The site to be bound on this YCII-related domain-containing protein from Actinomycetes is chemically mixed. Greasy helical side chains need covering, exposed backbone needs hydrogen-bond partners, and charges of both signs lie close by. The binder, a nanobody, has to accommodate all of this in one orientation. Nothing here has been tested at the bench: the structures and all effects on binding are computed.

Target sequence: MTAPSLPHNDTVFVLTVTYNAPLKRVDELLQAHRDWLDSHFSSGLFLASGPRVPRTGGVILARAADRADVEALILTDPFVLGGVAYYDIVQFHPTRGPFAEPLVTGATVEQA

Starting nanobody: EVQLVESGGGLVQAGGSLRLSCVASGIIIRNLLMAWYRQPPGNERDWVATIILEIIKYADSVKGRFTVSRDNAKNTLYLQMNSLEPEDTATYYCWDNRGRIWGQGTLVTVSS

Here is the predicted structure of the unmutated complex.
Amino acid sequence: MTAPSLPHNDTVFVLTVTYNAPLKRVDELLQAHRDWLDSHFSSGLFLASGPRVPRTGGVILARAADRADVEALILTDPFVLGGVAYYDIVQFHPTRGPFAEPLVTGATVEQA
Amino acid sequence: EVQLVESGGGLVQAGGSLRLSCVASGIIIRNLLMAWYRQPPGNERDWVATIILEIIKYADSVKGRFTVSRDNAKNTLYLQMNSLEPEDTATYYCWDNRGRIWGQGTLVTVSS
Repeated sequence: MTAPSLPHNDTVFVLTVTYNAPLKRVDELLQAHRDWLDSHFSSGLFLASGPRVPRTGGVILARAADRADVEALILTDPFVLGGVAYYDIVQFHPTRGPFAEPLVTGATVEQA
Repeated sequence: EVQLVESGGGLVQAGGSLRLSCVASGIIIRNLLMAWYRQPPGNERDWVATIILEIIKYADSVKGRFTVSRDNAKNTLYLQMNSLEPEDTATYYCWDNRGRIWGQGTLVTVSS
């Protein structure tokens, strides 16, 4: 599919979520957190997420043009508002590997 | 250097009220996510309330009894505690999410 090319101002953010509360308290907010994730998966802002191993938090991959927007967004996470987690942010420009271009463009991987 | 200094704790009878203050220096708290936590004797630190701009969230155990406010001119966060119960006995801490800075705490003891 060939649409007109637009400048890609987006970079990728590795959002590390670290729990600072007992897992019981985290689990009480887990559904609200998942609903929050789902809205941002639906918009295309979030690319993937999953729990850390061991279960000390999670990781979210996001694509956005502006770091300030990501910084504002993570403060709306029910985990943050409910005092059970905090974030660290690493922003990078993917330049190598089979997923470097799809991460920036949002292209989907075709089924095999 | 960023510092958070809590004050206003003390001994109070059940049903009483106290107002805690958290004075910040080295940062301006106006737009920051700030929170109150408490640590009952011999127990883990537990979340009480979060404030960011006009959004305020409370733990279920304090909802309706505690109120958070912020005085930007004094760079101070408040916790108004009404209808205190013996279960509210704890050291209360102010938290700055951006800097991950805790205050030293102020002890609240509620006697029956």

Numbering is sequential along each chain, not by an antibody scheme. Every change is to the nanobody, and the parent is the best design so far.

At the start, the nanobody's L33 and I52 cover target L75, while its T50 and K57 meet target L81. Framework Y37 and W47 lie against the target's G82–G83 stretch, D46 pairs with target R25, and R100 reaches the target strand at Y86–D88.

## Design 1: CDR2 and CDR3

I52->L/N97->F is expected to hurt badly. In the parent, I52 packs against target L75, and N97 only grazes target L75, V80 and Y86. The variant has no reliable bound pose. Phenylalanine may be too bulky for the asparagine's space, though either change could be responsible.

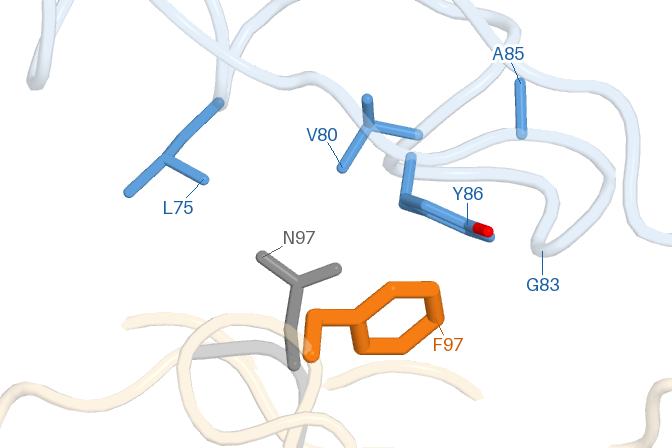
N97->F overlaid on the parent's pose near target L75, V80 and Y86, with the old side chain gray, the new one orange and target residues blue. These views use one predicted model apiece and draw its polar contacts as dashes; only those that persist from model to model count as bonds in the text.

## Design 2: CDR1 and CDR2

L33->F/T50->I is also expected to hurt severely, with no convincing complex emerging. L33 normally covers target L75, while T50 both packs on target L81 and hydrogen-bonds to its backbone. Isoleucine resembles threonine in shape but lacks its hydroxyl, a plausible cost alongside the added bulk at 33.

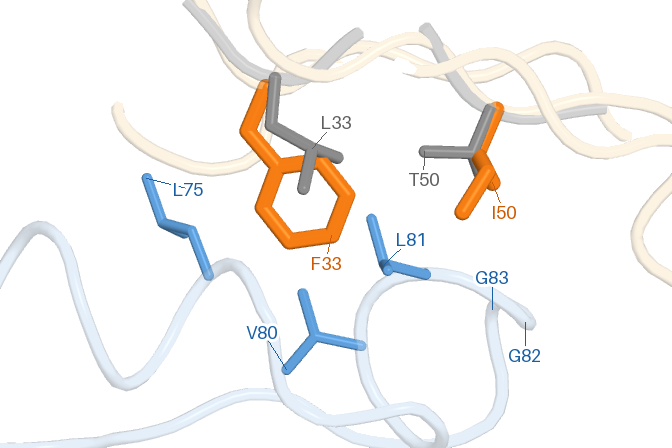
L33->F/T50->I overlaid on the parent's pose beside target L75 and L81.

## Design 3: all three loops

With L33->M/I52->Q/R100->L, expected binding suffers greatly and the pose becomes uncertain. Target L75 is offered flexible methionine and polar glutamine in place of branched hydrocarbons. Leucine also cannot reproduce R100's salt bridge to target D88 or its hydrogen bond to the target Y87 backbone.

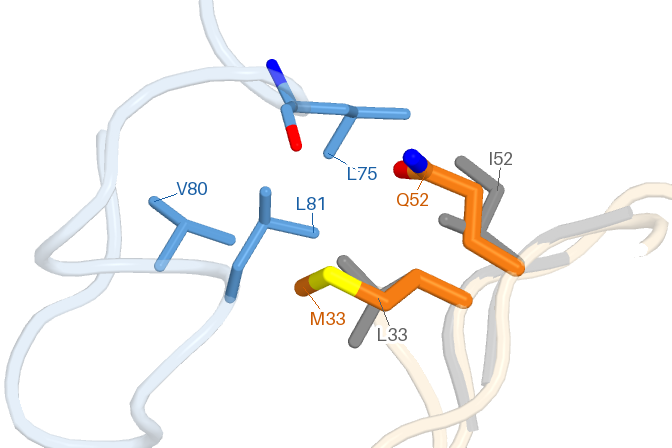
I52->Q and L33->M overlaid on the parent's pose near target L75, V80 and L81.

## Design 4: CDR1 and CDR3

M34->L/G99->R is expected to help, and becomes the parent. Neither position touches the target steadily, before or after, so contacts do not explain the gain. Replacing glycine might stiffen CDR3 next to R100, but that is conjecture.

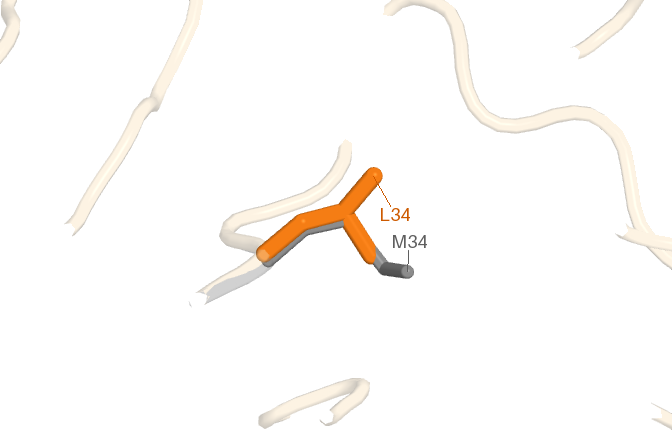
M34->L, with no target residue near enough to draw.

## Design 5: all three loops

N31->G/I52->L/R98->K is expected to help too, and all three changes carry forward. L52 packs on target L75 as isoleucine did, while positions 31 and 98 remain without lasting contact. No single change can take the credit. Still, leucine is evidently acceptable at 52, which casts suspicion on N97->F in design 1.

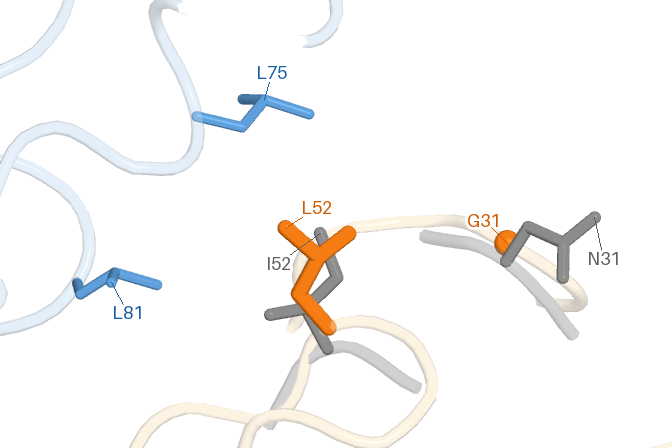
I52->L and N31->G, shown with target L75 and L81.

## Design 6: CDR2

L53->D/I56->E should help predicted binding further, making this the new parent. Two hydrophobic side chains become acidic, with no persistent target contact in either form. Charges generally suit water-facing positions, but the interface itself offers no explanation.

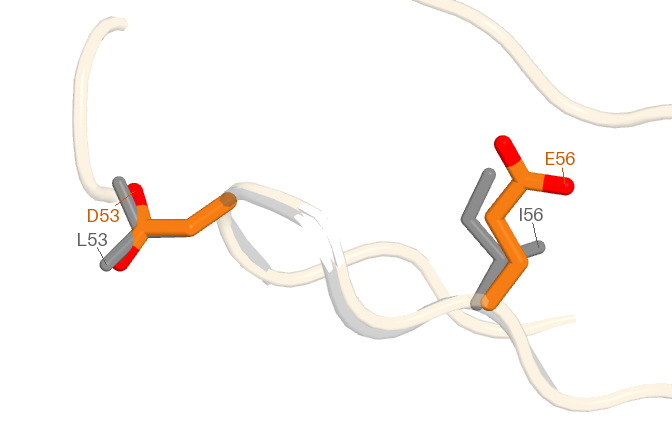
L53->D/I56->E, with no target residue within drawing range.

## Design 7: CDR2 and CDR3

T50->L/R100->D is expected to hurt a great deal. The nanobody docks differently, with L50 merely brushing target L75 and L81 and the backbone hydrogen bond gone. D100 keeps none of arginine's contacts with target Y86, Y87 and D88. In the old orientation, it would probably be repelled by target D88.

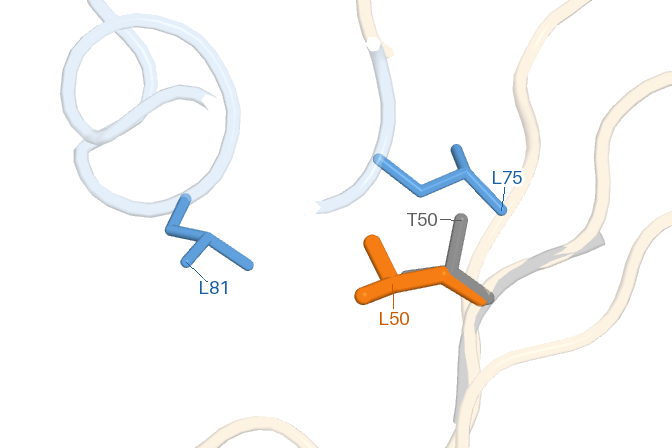
T50->L near target L75 and L81, with the parent overlaid on the new pose.

## Design 8: CDR2 and CDR3

For T50->I/N97->E, the expectation is again serious harm, and no dependable pose is found. The hydroxyl at 50 is lost. Meanwhile, a charge arrives where N97 lightly touches target L75, V80, A85 and Y86, largely nonpolar surroundings that would probably compensate poorly for lost water.

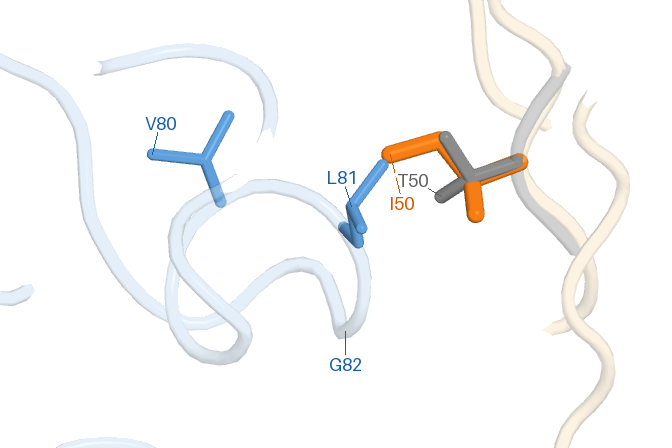
T50->I overlaid on the parent's pose beside target V80, L81 and G82.

## Design 9: CDR1 and CDR3

L33->I/R100->F is expected to hurt heavily, leaving the complex unresolved. Isoleucine shifts the branch point of a side chain covering target L75. Phenylalanine could in principle pack on target Y86 as R100 does, but offers nothing to target D88 or the Y87 backbone.

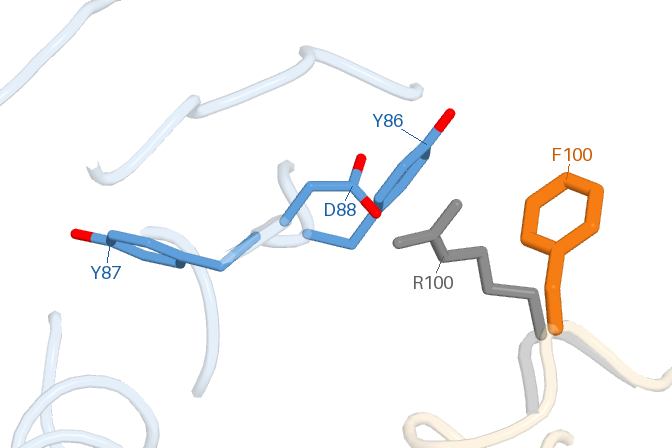
R100->F overlaid on the parent's pose at target Y86, Y87 and D88.

## Design 10: CDR1 and CDR2

L33->I/L52->I is expected to hurt sharply. Both leucines pack against target L75, and their isomers yield no trustworthy pose despite being similarly greasy. Since earlier parents docked with I52, the likelier problem is shape at 33.

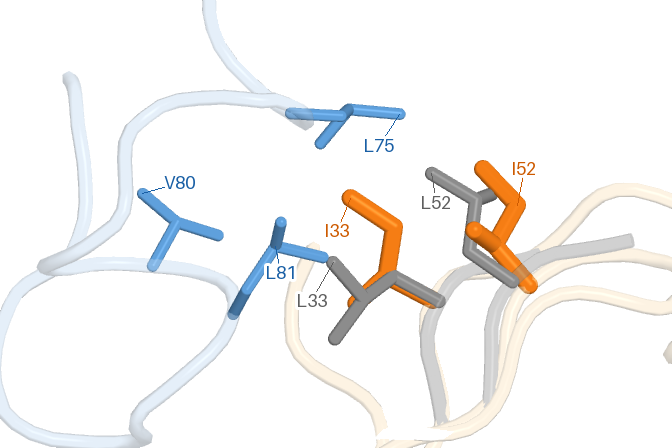
L33->I/L52->I overlaid on the parent's pose near target L75, V80 and L81.

## Design 11: CDR2 and CDR3

T50->W/R100->H should hurt predicted binding substantially. No clear docking survives. Tryptophan probably crowds the spot where threonine meets target L81, and histidine, shorter than arginine and usually neutral, is a doubtful partner for target D88.

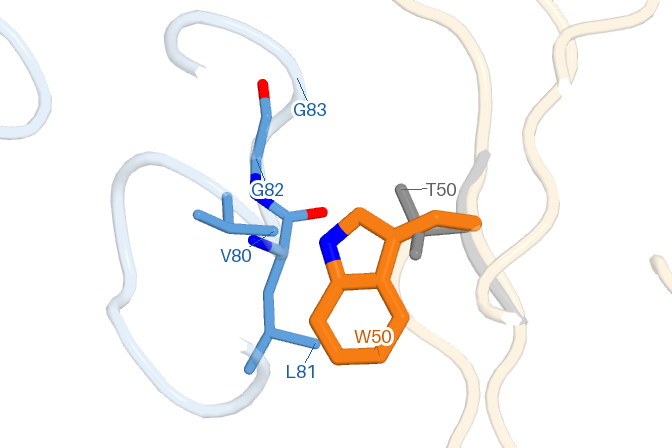
T50->W overlaid on the parent's pose beside target V80 through G83.

## Design 12: CDR2 and CDR3

A large loss is expected from L52->F/R100->L, which cannot be placed reliably on the target. A ring replaces the leucine against target L75, and position 100 again gives up its polar links to the target strand. Their separate costs are unknown.

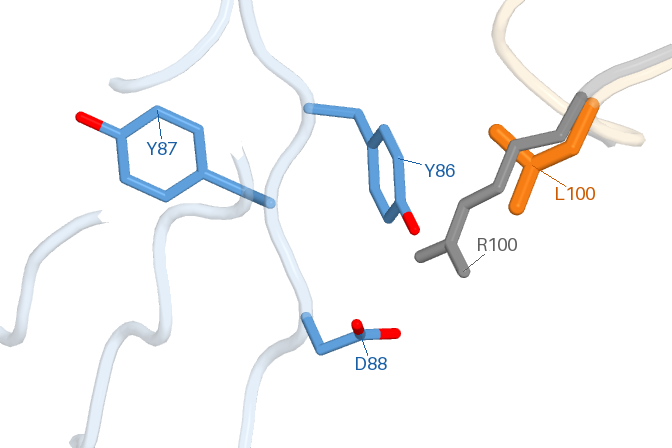
R100->L overlaid on the parent's pose at target Y86, Y87 and D88.

## Design 13: CDR2 and CDR3

T50->W/N97->F is expected to hurt markedly, and gives no credible pose. Small polar residues, one against target L81 and one skimming target V80 and its surroundings, both become aromatic. Overfilling is a reasonable inference.

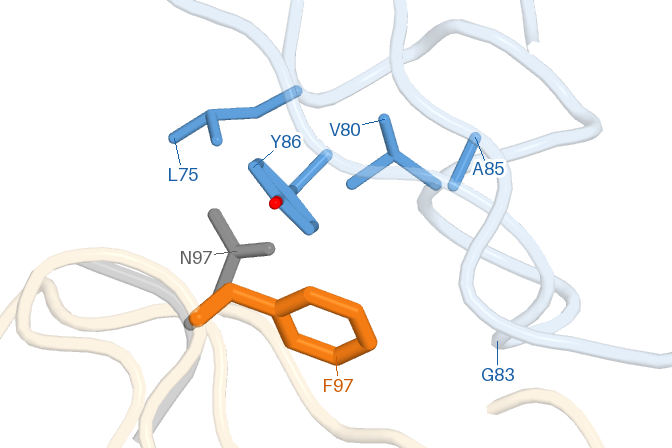
N97->F overlaid on the parent's pose among target L75, V80, A85 and Y86.

## Design 14: CDR1 and CDR2

Expected binding is badly hurt by L33->I/L52->V, and the orientation is again undetermined. Both residues covering target L75 now branch close to the backbone, and valine is shorter too, so they may no longer fit that leucine.

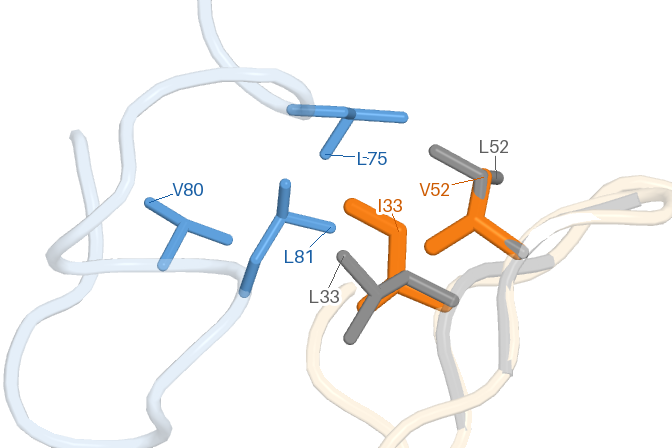
L33->I/L52->V overlaid on the parent's pose near target L75, V80 and L81.

## Design 15: CDR2

L52->I/K57->V is expected to make little difference, so the parent stays. I52 still packs on target L75, while V57 only skims target L81, which lysine's longer chain rested against. This tolerance strengthens the case against L33->I in design 10, and suggests lysine is not essential at 57.

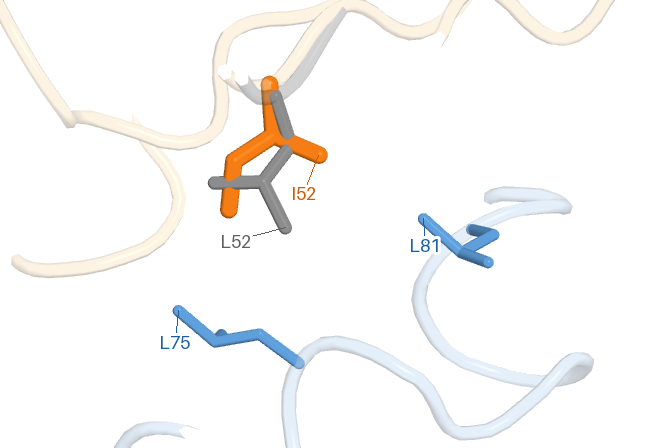
L52->I, shown with target L75 and L81.

## Design 16: CDR2

I55->A/K57->T is expected to hurt considerably. In the parent, I55 grazes target L81 and K57 packs against it. Here the nanobody slips, putting A55 against target A72 and L75, and T57 against target L75. These new contacts apparently cannot make up for the displacement.

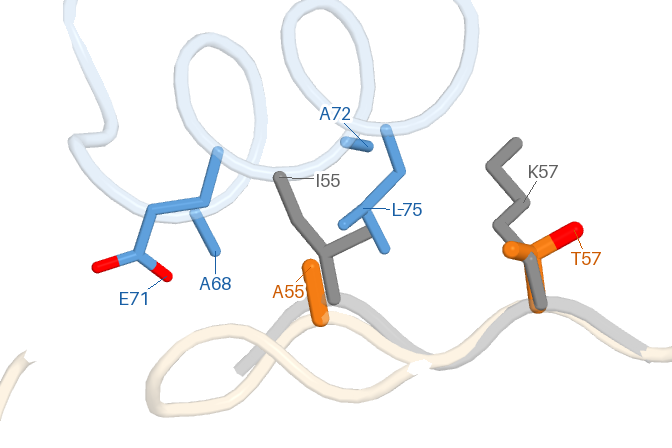
I55->A/K57->T near target A68, E71, A72 and L75, with the parent overlaid on the new pose.

## Design 17: CDR1 and CDR2

L33->F/I55->V is expected to hurt greatly, with no well-defined complex. Valine trims a residue that hardly reaches target L81, while phenylalanine enlarges one packed against target L75. The latter looks more suspect, though it is never tried alone.

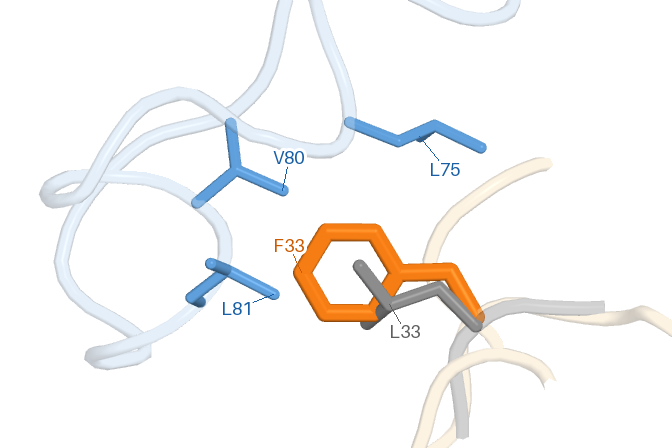
L33->F overlaid on the parent's pose near target L75, V80 and L81.

## What this target wants

The best overall is design 6, carrying N31->G/M34->L/I52->L/L53->D/I56->E/R98->K/G99->R. Its predicted binding is far better than the start's, and its modelled interface is confident.

Final nanobody: EVQLVESGGGLVQAGGSLRLSCVASGIIIRGLLLAWYRQPPGNERDWVATILDEIEKYADSVKGRFTVSRDNAKNTLYLQMNSLEPEDTATYYCWDNKRRIWGQGTLVTVSS

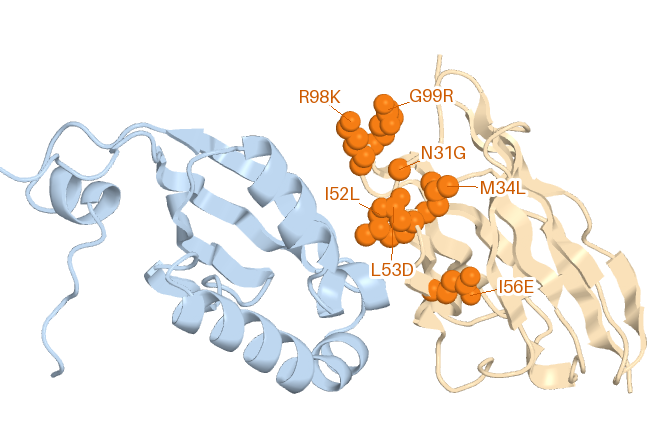
The final complex, with the target pale blue, the nanobody pale orange and side chains differing from the start as orange spheres.

The predictions favor aliphatic cover for target L75: leucine at nanobody position 33, and leucine or isoleucine at 52. They favor small, hydrogen-bonding T50 against target L81, and long, positive R100 to span target Y86, the Y87 backbone and D88. K57 packs on target L81, though valine appears tolerable there.

The nanobody's framework contributes too. Y37 packs on target G83 and hydrogen-bonds to its backbone, W47 covers target G82 and G83, and D46 forms a salt bridge with target R25. These were never varied, so their tolerance is unknown.

The predictions argue against replacing L33, T50 or R100, putting phenylalanine or glutamate at 97, or shrinking 55 and 57 together. Each warning comes from combined changes, so individual blame remains an inference. The modelled gains come from designs that keep the existing contacts and mostly alter loop residues away from the target.